# An antibody Fv against ribosomal protein uS17

The binder covered a surface of loops and strands on uS17, a protein of the bacterial small ribosomal subunit. That surface mixed acidic and basic side chains with nonpolar ones and exposed backbone.

Target sequence: MSDKAKQMLQKSGISTFVGKVISDKMDKTVVVEVTRLFKHPVYGKVVKRTKNFKVHDEGNAAIVGDVVEFKECRPISKSKHATLIKVLPKS

Starting Fv: VH: EVQLQESGAELMKPGASVKISCKATGYIGRIPTFEWIKQRPGHSLEWIGEINIVRGRIYYNEKVKGKVTFTADASSNTAYMQLSSLTSEDSAVYYCARTYHALDYWGQGTTLTVSS VL: DIELTQSPATLSVTPGDSVSLSCRASQSESIYLHWYQQKSHESPRLLIKYDDDLESGIPSRFSGSGSGTDFTLSINSVETEDFGVYFCQQSDSTPKTFGGGTKLDIK

Computed backbone of the complex, before any changes:
Amino acid sequence: MSDKAKQMLQKSGISTFVGKVISDKMDKTVVVEVTRLFKHPVYGKVVKRTKNFKVHDEGNAAIVGDVVEFKECRPISKSKHATLIKVLPKS
Amino acid sequence: EVQLQESGAELMKPGASVKISCKATGYIGRIPTFEWIKQRPGHSLEWIGEINIVRGRIYYNEKVKGKVTFTADASSNTAYMQLSSLTSEDSAVYYCARTYHALDYWGQGTTLTVSS
Amino acid sequence: DIELTQSPATLSVTPGDSVSLSCRASQSESIYLHWYQQKSHESPRLLIKYDDDLESGIPSRFSGSGSGTDFTLSINSVETEDFGVYFCQQSDSTPKTFGGGTKLDIK
């Protein structure tokens, strides 16, 4: 997906996410865990929030352990409202 | 760059069998799926099916059930499509393709001619 | 099976013209649509994925629009290299299916 297309999706209210693949057992579908860390403004404690997404992966490009970028989309199936943008390189 | 190299053109007699190969080179992901597409002269494209060469999962178009068999060699990143009991209706160009988002990468095509 | 109907079957134009090619799905539920170009004696090439997402390396004169079941491929200022056949395709339902194609010819 081009940088211009990503900007257009953000302008339309379509959110993009980065997360870690935690399941690849289903065909053309991965489960991606998105973790957010934030620091409590008074106590300085780091608080972790996680949420899982079922992400459409038409090419079966991602496996467990991959970090991926994906976007929300109109429903592909009853439980699947997101599609893979790309598998991010390991650093 | 992903590249798909198909086997060469085939001239076959009715009733014979043929096996077409598709070898992928370059980076194609870790769970490769190969797609097969038929195109008769002057006609549109027809999806034959797909094979995931790591997990062995196969899907056939119901229209080709019994005609087509997919196999693969994951170690050489090569997929195979065998067509059996050939008729003139099987004369076509056969493409292999790879999917990342859609049919992103295509082979050069294999021309099959079945003459009586 | 989802049937895709492309129109027109043939479109004759002069280089520099702007054109629109139509693809319509047979079902009432929304699908995602992909567009391919096939030049004479060549393999198809992916142009646009997911209705309107231009594939990397494809000239910006190509664009996709529409949603749901009615889609358009637009070419602004056709160049001589653009002549060939254009196919739409869906993967929402098995079997994957293609439209009948639109041939873009030189006038």
């Amino acid at each position: 997906m081009s940088d211009k297309a990503k900007q257009m999706l953000q302008k339309s209210g379509i959110s993009t996410f980065v997360g870690k693949v935690i399941s690849d057992k289903m065909d053309k579908t991965v489960v991606v865990e998105v973790t957010r860390l934030f620091k409590h403004p008074v106590y300085g404690k780091v608080v972790k929030r996680t949420k899982n997404f079922k992400v459409h992966d038409e090419g079966n490009a991602a496996i467990v352990g991959d970090v991926v970028e994906f976007k929300e989309c109109r429903p592909i199936s009853k439980s699947k409202h997101a599609t893979l943008i790309k598998v991010l390189p390991k650093s | 760059e992903v590249q798909l190299q198909e086997s060469g053109a085939e001239l076959m007699k009715p009733g014979a069998s043929v096996k077409i190969s598709c070898k992928a080179t370059g980076y194609i992901g870790r769970i490769p799926t190969f797609e097969w597409i038929k195109q008769r002269p002057g006609h549109s494209l027809e999806w034959i099916g797909e094979i995931n060469i790591v997990r062995g999962r196969i899907y056939y178009n119901e229209k080709v059930k019994g005609k087509v068999t997919f196999t693969a060699d994951a170690s050489s990143n090569t997929a195979y499509m065998q067509l059996s009991s050939l008729t003139s209706e099987d004369s076509a160009v056969y493409y292999c393709a790879r999917t990342y988002h859609a049919l992103d990468y295509w082979g050069q095509g294999t021309t099959l001619t079945v003459s009586s | 099976d989802i049937e895709l109907t492309q129109s027109p079957a043939t479109l004759s134009v002069t280089p520099g013209d702007s054109v629109s090619l139509s693809c319509r799905a047979s079902q009432s539920e929304s699908i995602y649509l992909h567009w391919y170009q096939q030049k004479s004696h060549e393999s198809p090439r992916l142009l646009i994925k997911y209705d309107d997402d231009l594939e990397s390396g494809i000239p910006s004169r190509f664009s996709g629009s529409g949603s749901g079941t009615d889609f358009t491929l637009s070419i602004n200022s056709v160049e001589t290299e653009d002549f060939g056949v254009y196919f739409c395709q869906q993967s929402d339902s098995t079997p994957k299916t293609f439209g009948g194609g639109t041939k873009l010819d030189i006038k």

Read every structure here as a model, and every effect on binding as a prediction drawn from it. Numbering runs sequentially along each chain, without an antibody numbering scheme. Each variant was compared with the template, the best design up to that point.

## CDR-L1 and the loop around target Arg74

Light-chain S30Y was predicted to bind better. Ser30 had only grazed target Arg74, whereas tyrosine lay along target Pro75, Ile76, Ser77 and Lys78, probably because its broad ring could cover more of the loop. Light-chain Tyr32 also gained packing against target Cys73 and Ile76, and light-chain Tyr50 against target Thr83. This variant became the template.

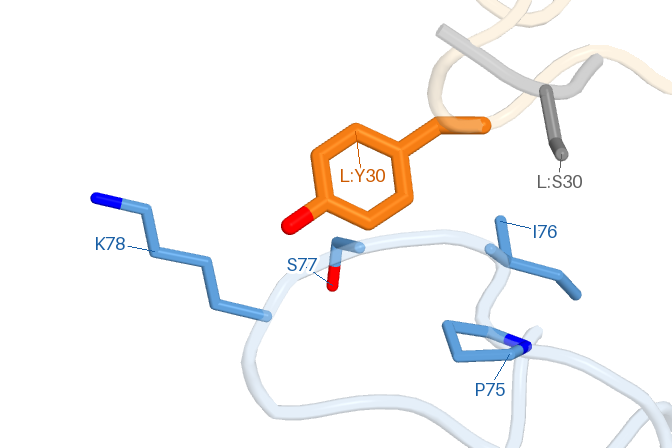
Light-chain S30Y near target Pro75 to Lys78, with the old binder overlaid on the new pose, the old side chain gray, the new one orange and target residues blue. Each close-up shows one of several predicted models, with close polar atoms joined by dashes; the text counts only contacts that most of the models share.

Light-chain Y32T brought a large predicted loss. Tyr32 had packed against target Cys73, Arg74 and Ile76 and hydrogen-bonded to the Arg74 backbone. The threonine variant could not be placed reliably, so its contacts were unknown, but the short side chain presumably lacked the necessary reach.

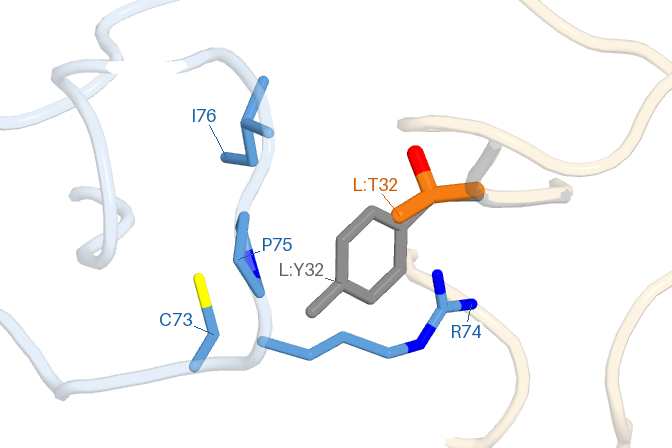
Light-chain Y32T overlaid on the template's pose, beside target Cys73 to Ile76.

## CDR-H3, CDR-H1 and the loop around target Gly59

Heavy-chain Y100G was expected to hurt binding. Glycine kept the backbone-to-backbone hydrogen bond with target Gly59 but gave up the packing on target Ala61 and the hydrogen bond to the target Val87 backbone. The light chain also lost its packing on target Cys73 and Thr83. The tyrosine side chain seemed to brace two separate stretches of the target.

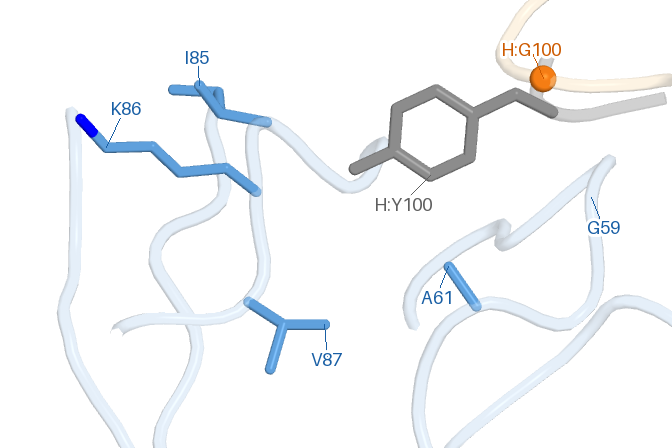
Heavy-chain Y100G with target Gly59, Ala61 and Val87.

Heavy-chain T33I was predicted to boost binding. Threonine had merely brushed target Gly59 and Asn60, while isoleucine packed against both. Glycine leaves its backbone accessible, and the larger nonpolar side chain likely filled the space beside it. The substitution joined light-chain S30Y in the template.

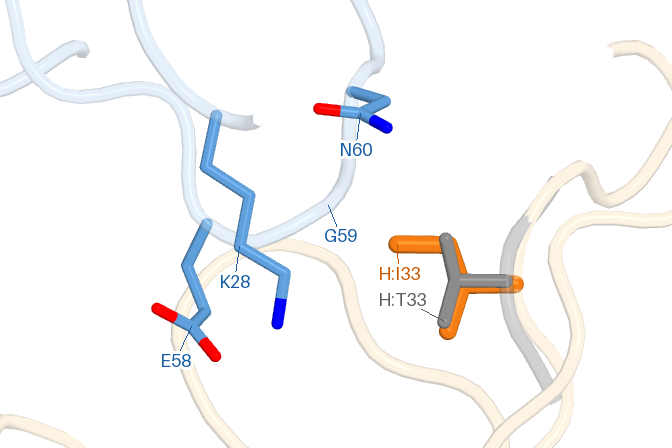
Heavy-chain T33I beside target Gly59 and Asn60.

## The light chain at target Arg74

Light-chain Y32T, tried on this updated template, was predicted to bind worse. Threonine made only glancing contact with target Arg74, where tyrosine had hydrogen-bonded to its backbone and packed against it and Ile76. Both side chains carry a hydroxyl, but only tyrosine apparently held it far enough out.

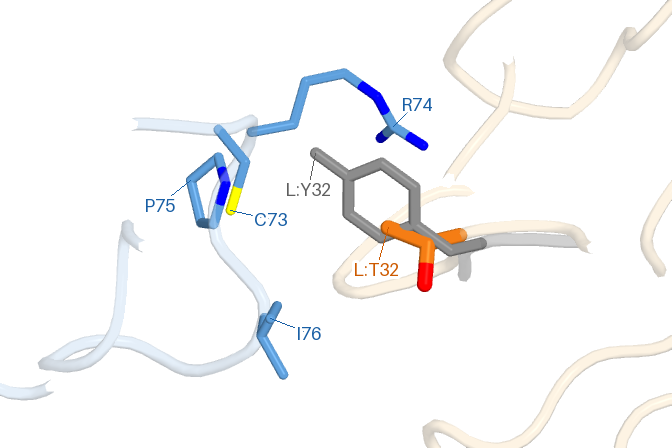
Light-chain Y32T with target Cys73 to Ile76.

## CDR-H2 and target Asp27

For heavy-chain Y59W, the result was a steep predicted loss. Tyr59 had hydrogen-bonded to target Asp27, and the tryptophan variant yielded no trustworthy pose. Its bulkier ring, lacking a hydroxyl, may have been unable to reproduce that bond.

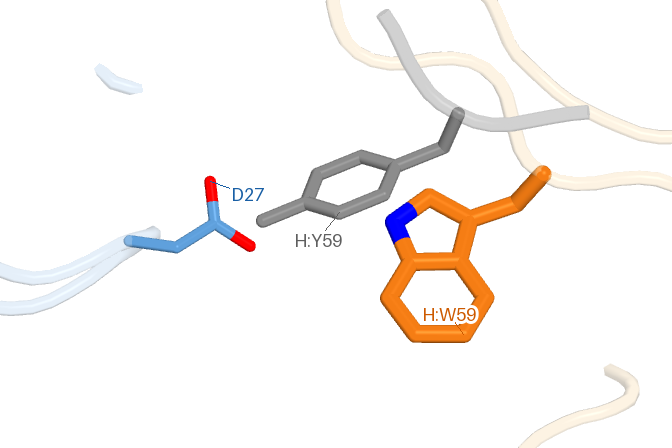
Heavy-chain Y59W near target Asp27.

Heavy-chain R57Y was predicted to diminish binding. Tyrosine still packed against target Asp27, as arginine had, but the salt bridge disappeared. This suggested that the positive charge supplied something that packing alone could not.

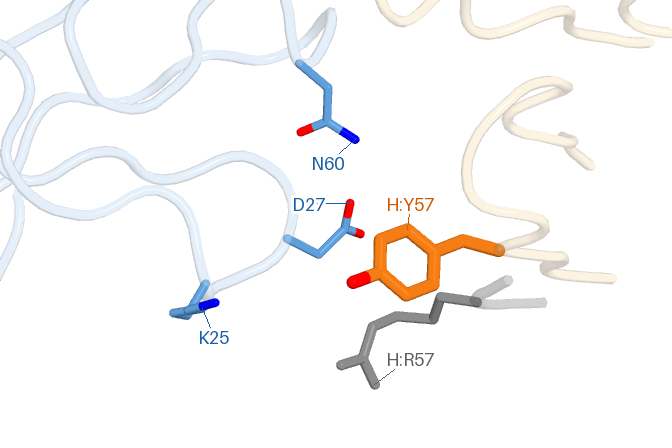
Heavy-chain R57Y with target Lys25, Asp27 and Asn60.

## The light chain along target Lys71 to Lys78

Light-chain Y30E was predicted to be very harmful. Tyrosine had covered target Pro75, Ile76 and Ser77, whereas glutamate retained only Pro75 and formed no salt bridge, despite the loop's basic residues. As the comparison with serine had suggested, broad coverage seemed to matter here.

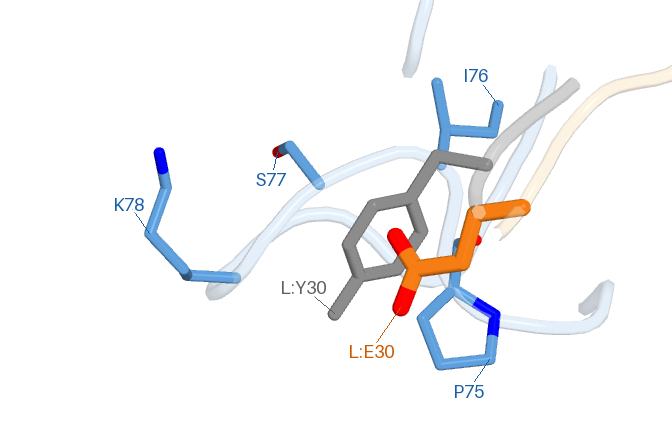
Light-chain Y30E beside target Pro75 to Lys78.

Light-chain D51T was expected to hurt badly. Asp51 had formed a salt bridge with target Arg74, and with threonine the complex had no dependable pose. Leaving the arginine without its acidic partner was a plausible cause.

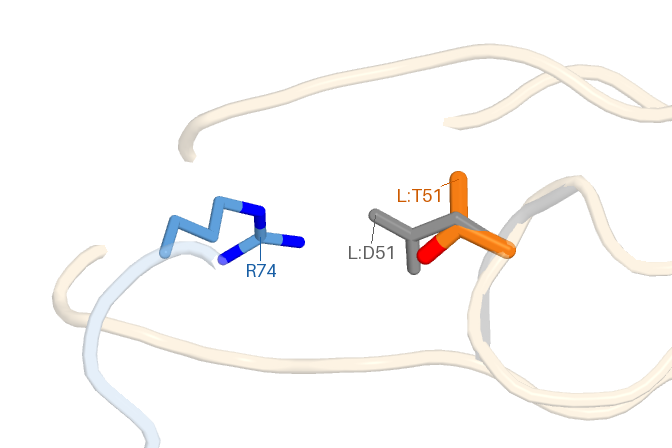
Light-chain D51T overlaid on the template's pose, near target Arg74.

Light-chain Y32W was predicted to bind much worse. Tryptophan kept the packing on target Arg74 and Ile76 and added Cys73, yet lost the hydrogen bond to the Arg74 backbone. Together with the threonine variants, this pointed to a need for a ring and a well-placed hydroxyl.

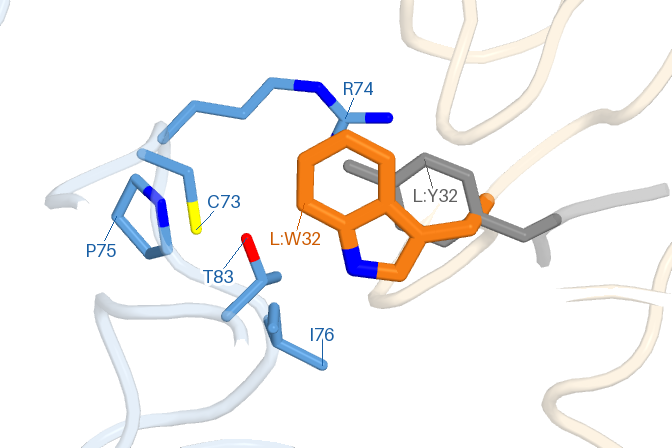
Light-chain Y32W with target Cys73 to Ile76 and Thr83.

A large predicted loss followed light-chain D53R. In the template, Asp53 had made a salt bridge with target Lys71. The variant's placement was too uncertain to interpret, but reversing the charge would likely have turned attraction into repulsion.

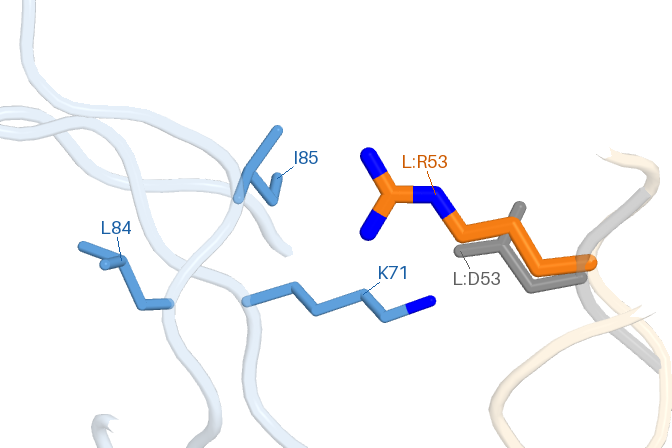
Light-chain D53R overlaid on the template's pose, with target Lys71, Leu84 and Ile85.

## CDR-H2 and target Asp24

Heavy-chain R55I was predicted to diminish binding sharply. Arg55 had hydrogen-bonded to the backbone of target Asp24, which an isoleucine side chain cannot do. No reliable pose emerged to show what took its place.

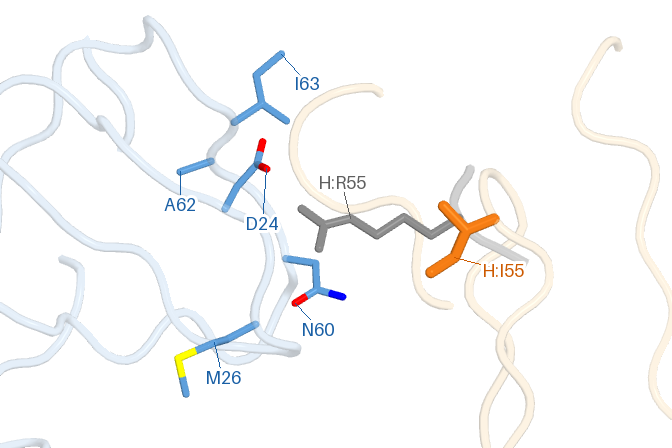
Heavy-chain R55I overlaid on the template's pose, near target Asp24, Met26 and Ile63.

At the same position, heavy-chain R55Y was expected to hurt. Tyrosine only skimmed target Asp24 and Ile63, and the backbone hydrogen bond was lost, although heavy-chain Arg30 gained one to the backbone of target Asn60. Both replacements suggested that this site preferred a long, flexible, positively charged donor.

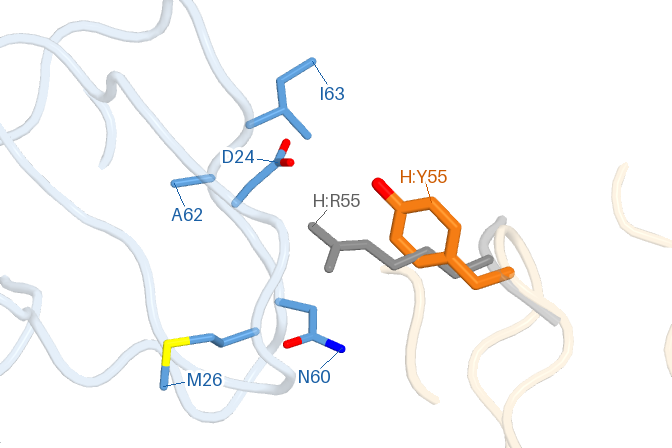
Heavy-chain R55Y near target Asp24, Asn60 and Ile63.

## CDR-L3, CDR-H2 and the region around target Glu58

Light-chain D92P gave a predicted gain. Aspartate had scarcely reached target Ile76, while proline packed against both Ile76 and His56. Its compact nonpolar ring probably suited these neighbors better than a carboxylate, and it may also have stiffened the loop. The template took on this substitution.

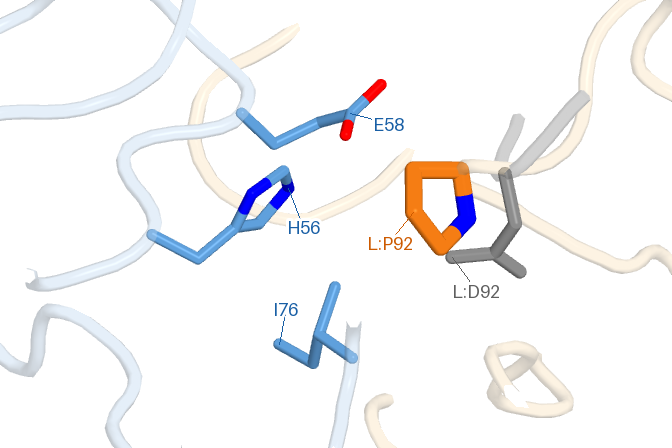
Light-chain D92P with target His56, Glu58 and Ile76.

Heavy-chain E50V was predicted to be harmful. Glu50 had formed a salt bridge with target Lys28 while sitting close to the like charge of target Glu58. Valine made no consistent contact with the target, though heavy-chain Arg55 gained a salt bridge with target Asp24. The lost attraction to Lys28 apparently outweighed both that bridge and any relief from repulsion.

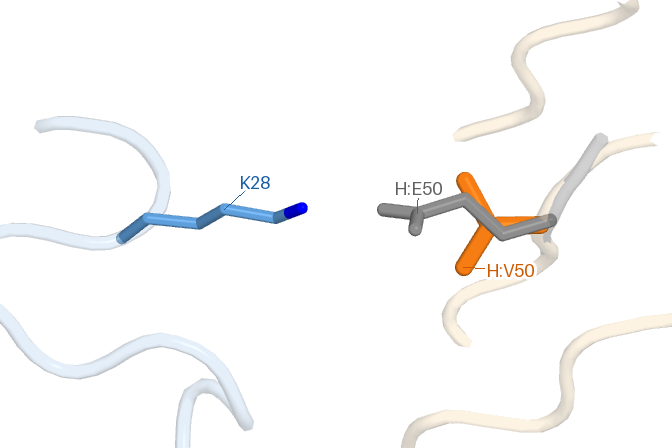
Heavy-chain E50V near target Lys28.

## The interface as a whole

The best design combined light-chain S30Y and D92P with heavy-chain T33I. It was predicted to bind far better than the starting Fv, with moderate confidence in the modeled interface.

Final Fv: VH: EVQLQESGAELMKPGASVKISCKATGYIGRIPIFEWIKQRPGHSLEWIGEINIVRGRIYYNEKVKGKVTFTADASSNTAYMQLSSLTSEDSAVYYCARTYHALDYWGQGTTLTVSS VL: DIELTQSPATLSVTPGDSVSLSCRASQSEYIYLHWYQQKSHESPRLLIKYDDDLESGIPSRFSGSGSGTDFTLSINSVETEDFGVYFCQQSPSTPKTFGGGTKLDIK

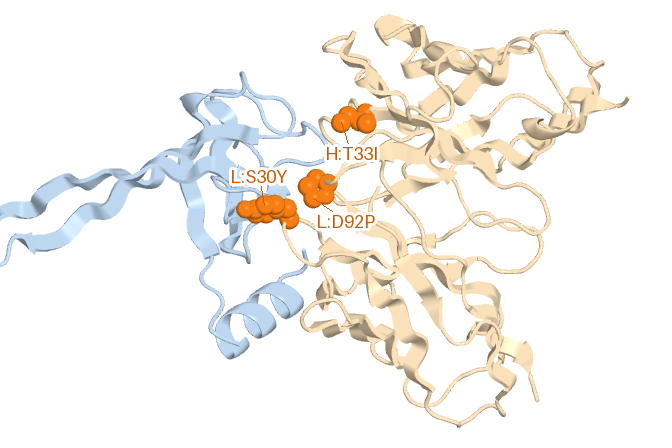
The final complex, with the target pale blue, the binder pale orange and side chains that differ from the start as orange spheres.

The predictions favored closer packing where contact had been marginal: an aromatic ring at light-chain 30 along target Pro75 to Ser77, isoleucine at heavy-chain 33 against target Gly59 and Asn60, and proline at light-chain 92 against target His56 and Ile76.

They also favored keeping the polar anchors. These were tyrosines at light-chain 32, heavy-chain 59 and heavy-chain 100, bonding to the target's Arg74 backbone, Asp27 and Val87 backbone, respectively. Target Arg74, Lys71 and Lys28 called for acidic partners at light-chain 51, light-chain 53 and heavy-chain 50, while target Asp24 and Asp27 were best met by arginines at heavy-chain 55 and 57.

The changes to avoid, by these predictions, were shrinking the contacting tyrosines, trading a hydrogen-bonding tyrosine for tryptophan, and neutralizing or reversing a paired charge.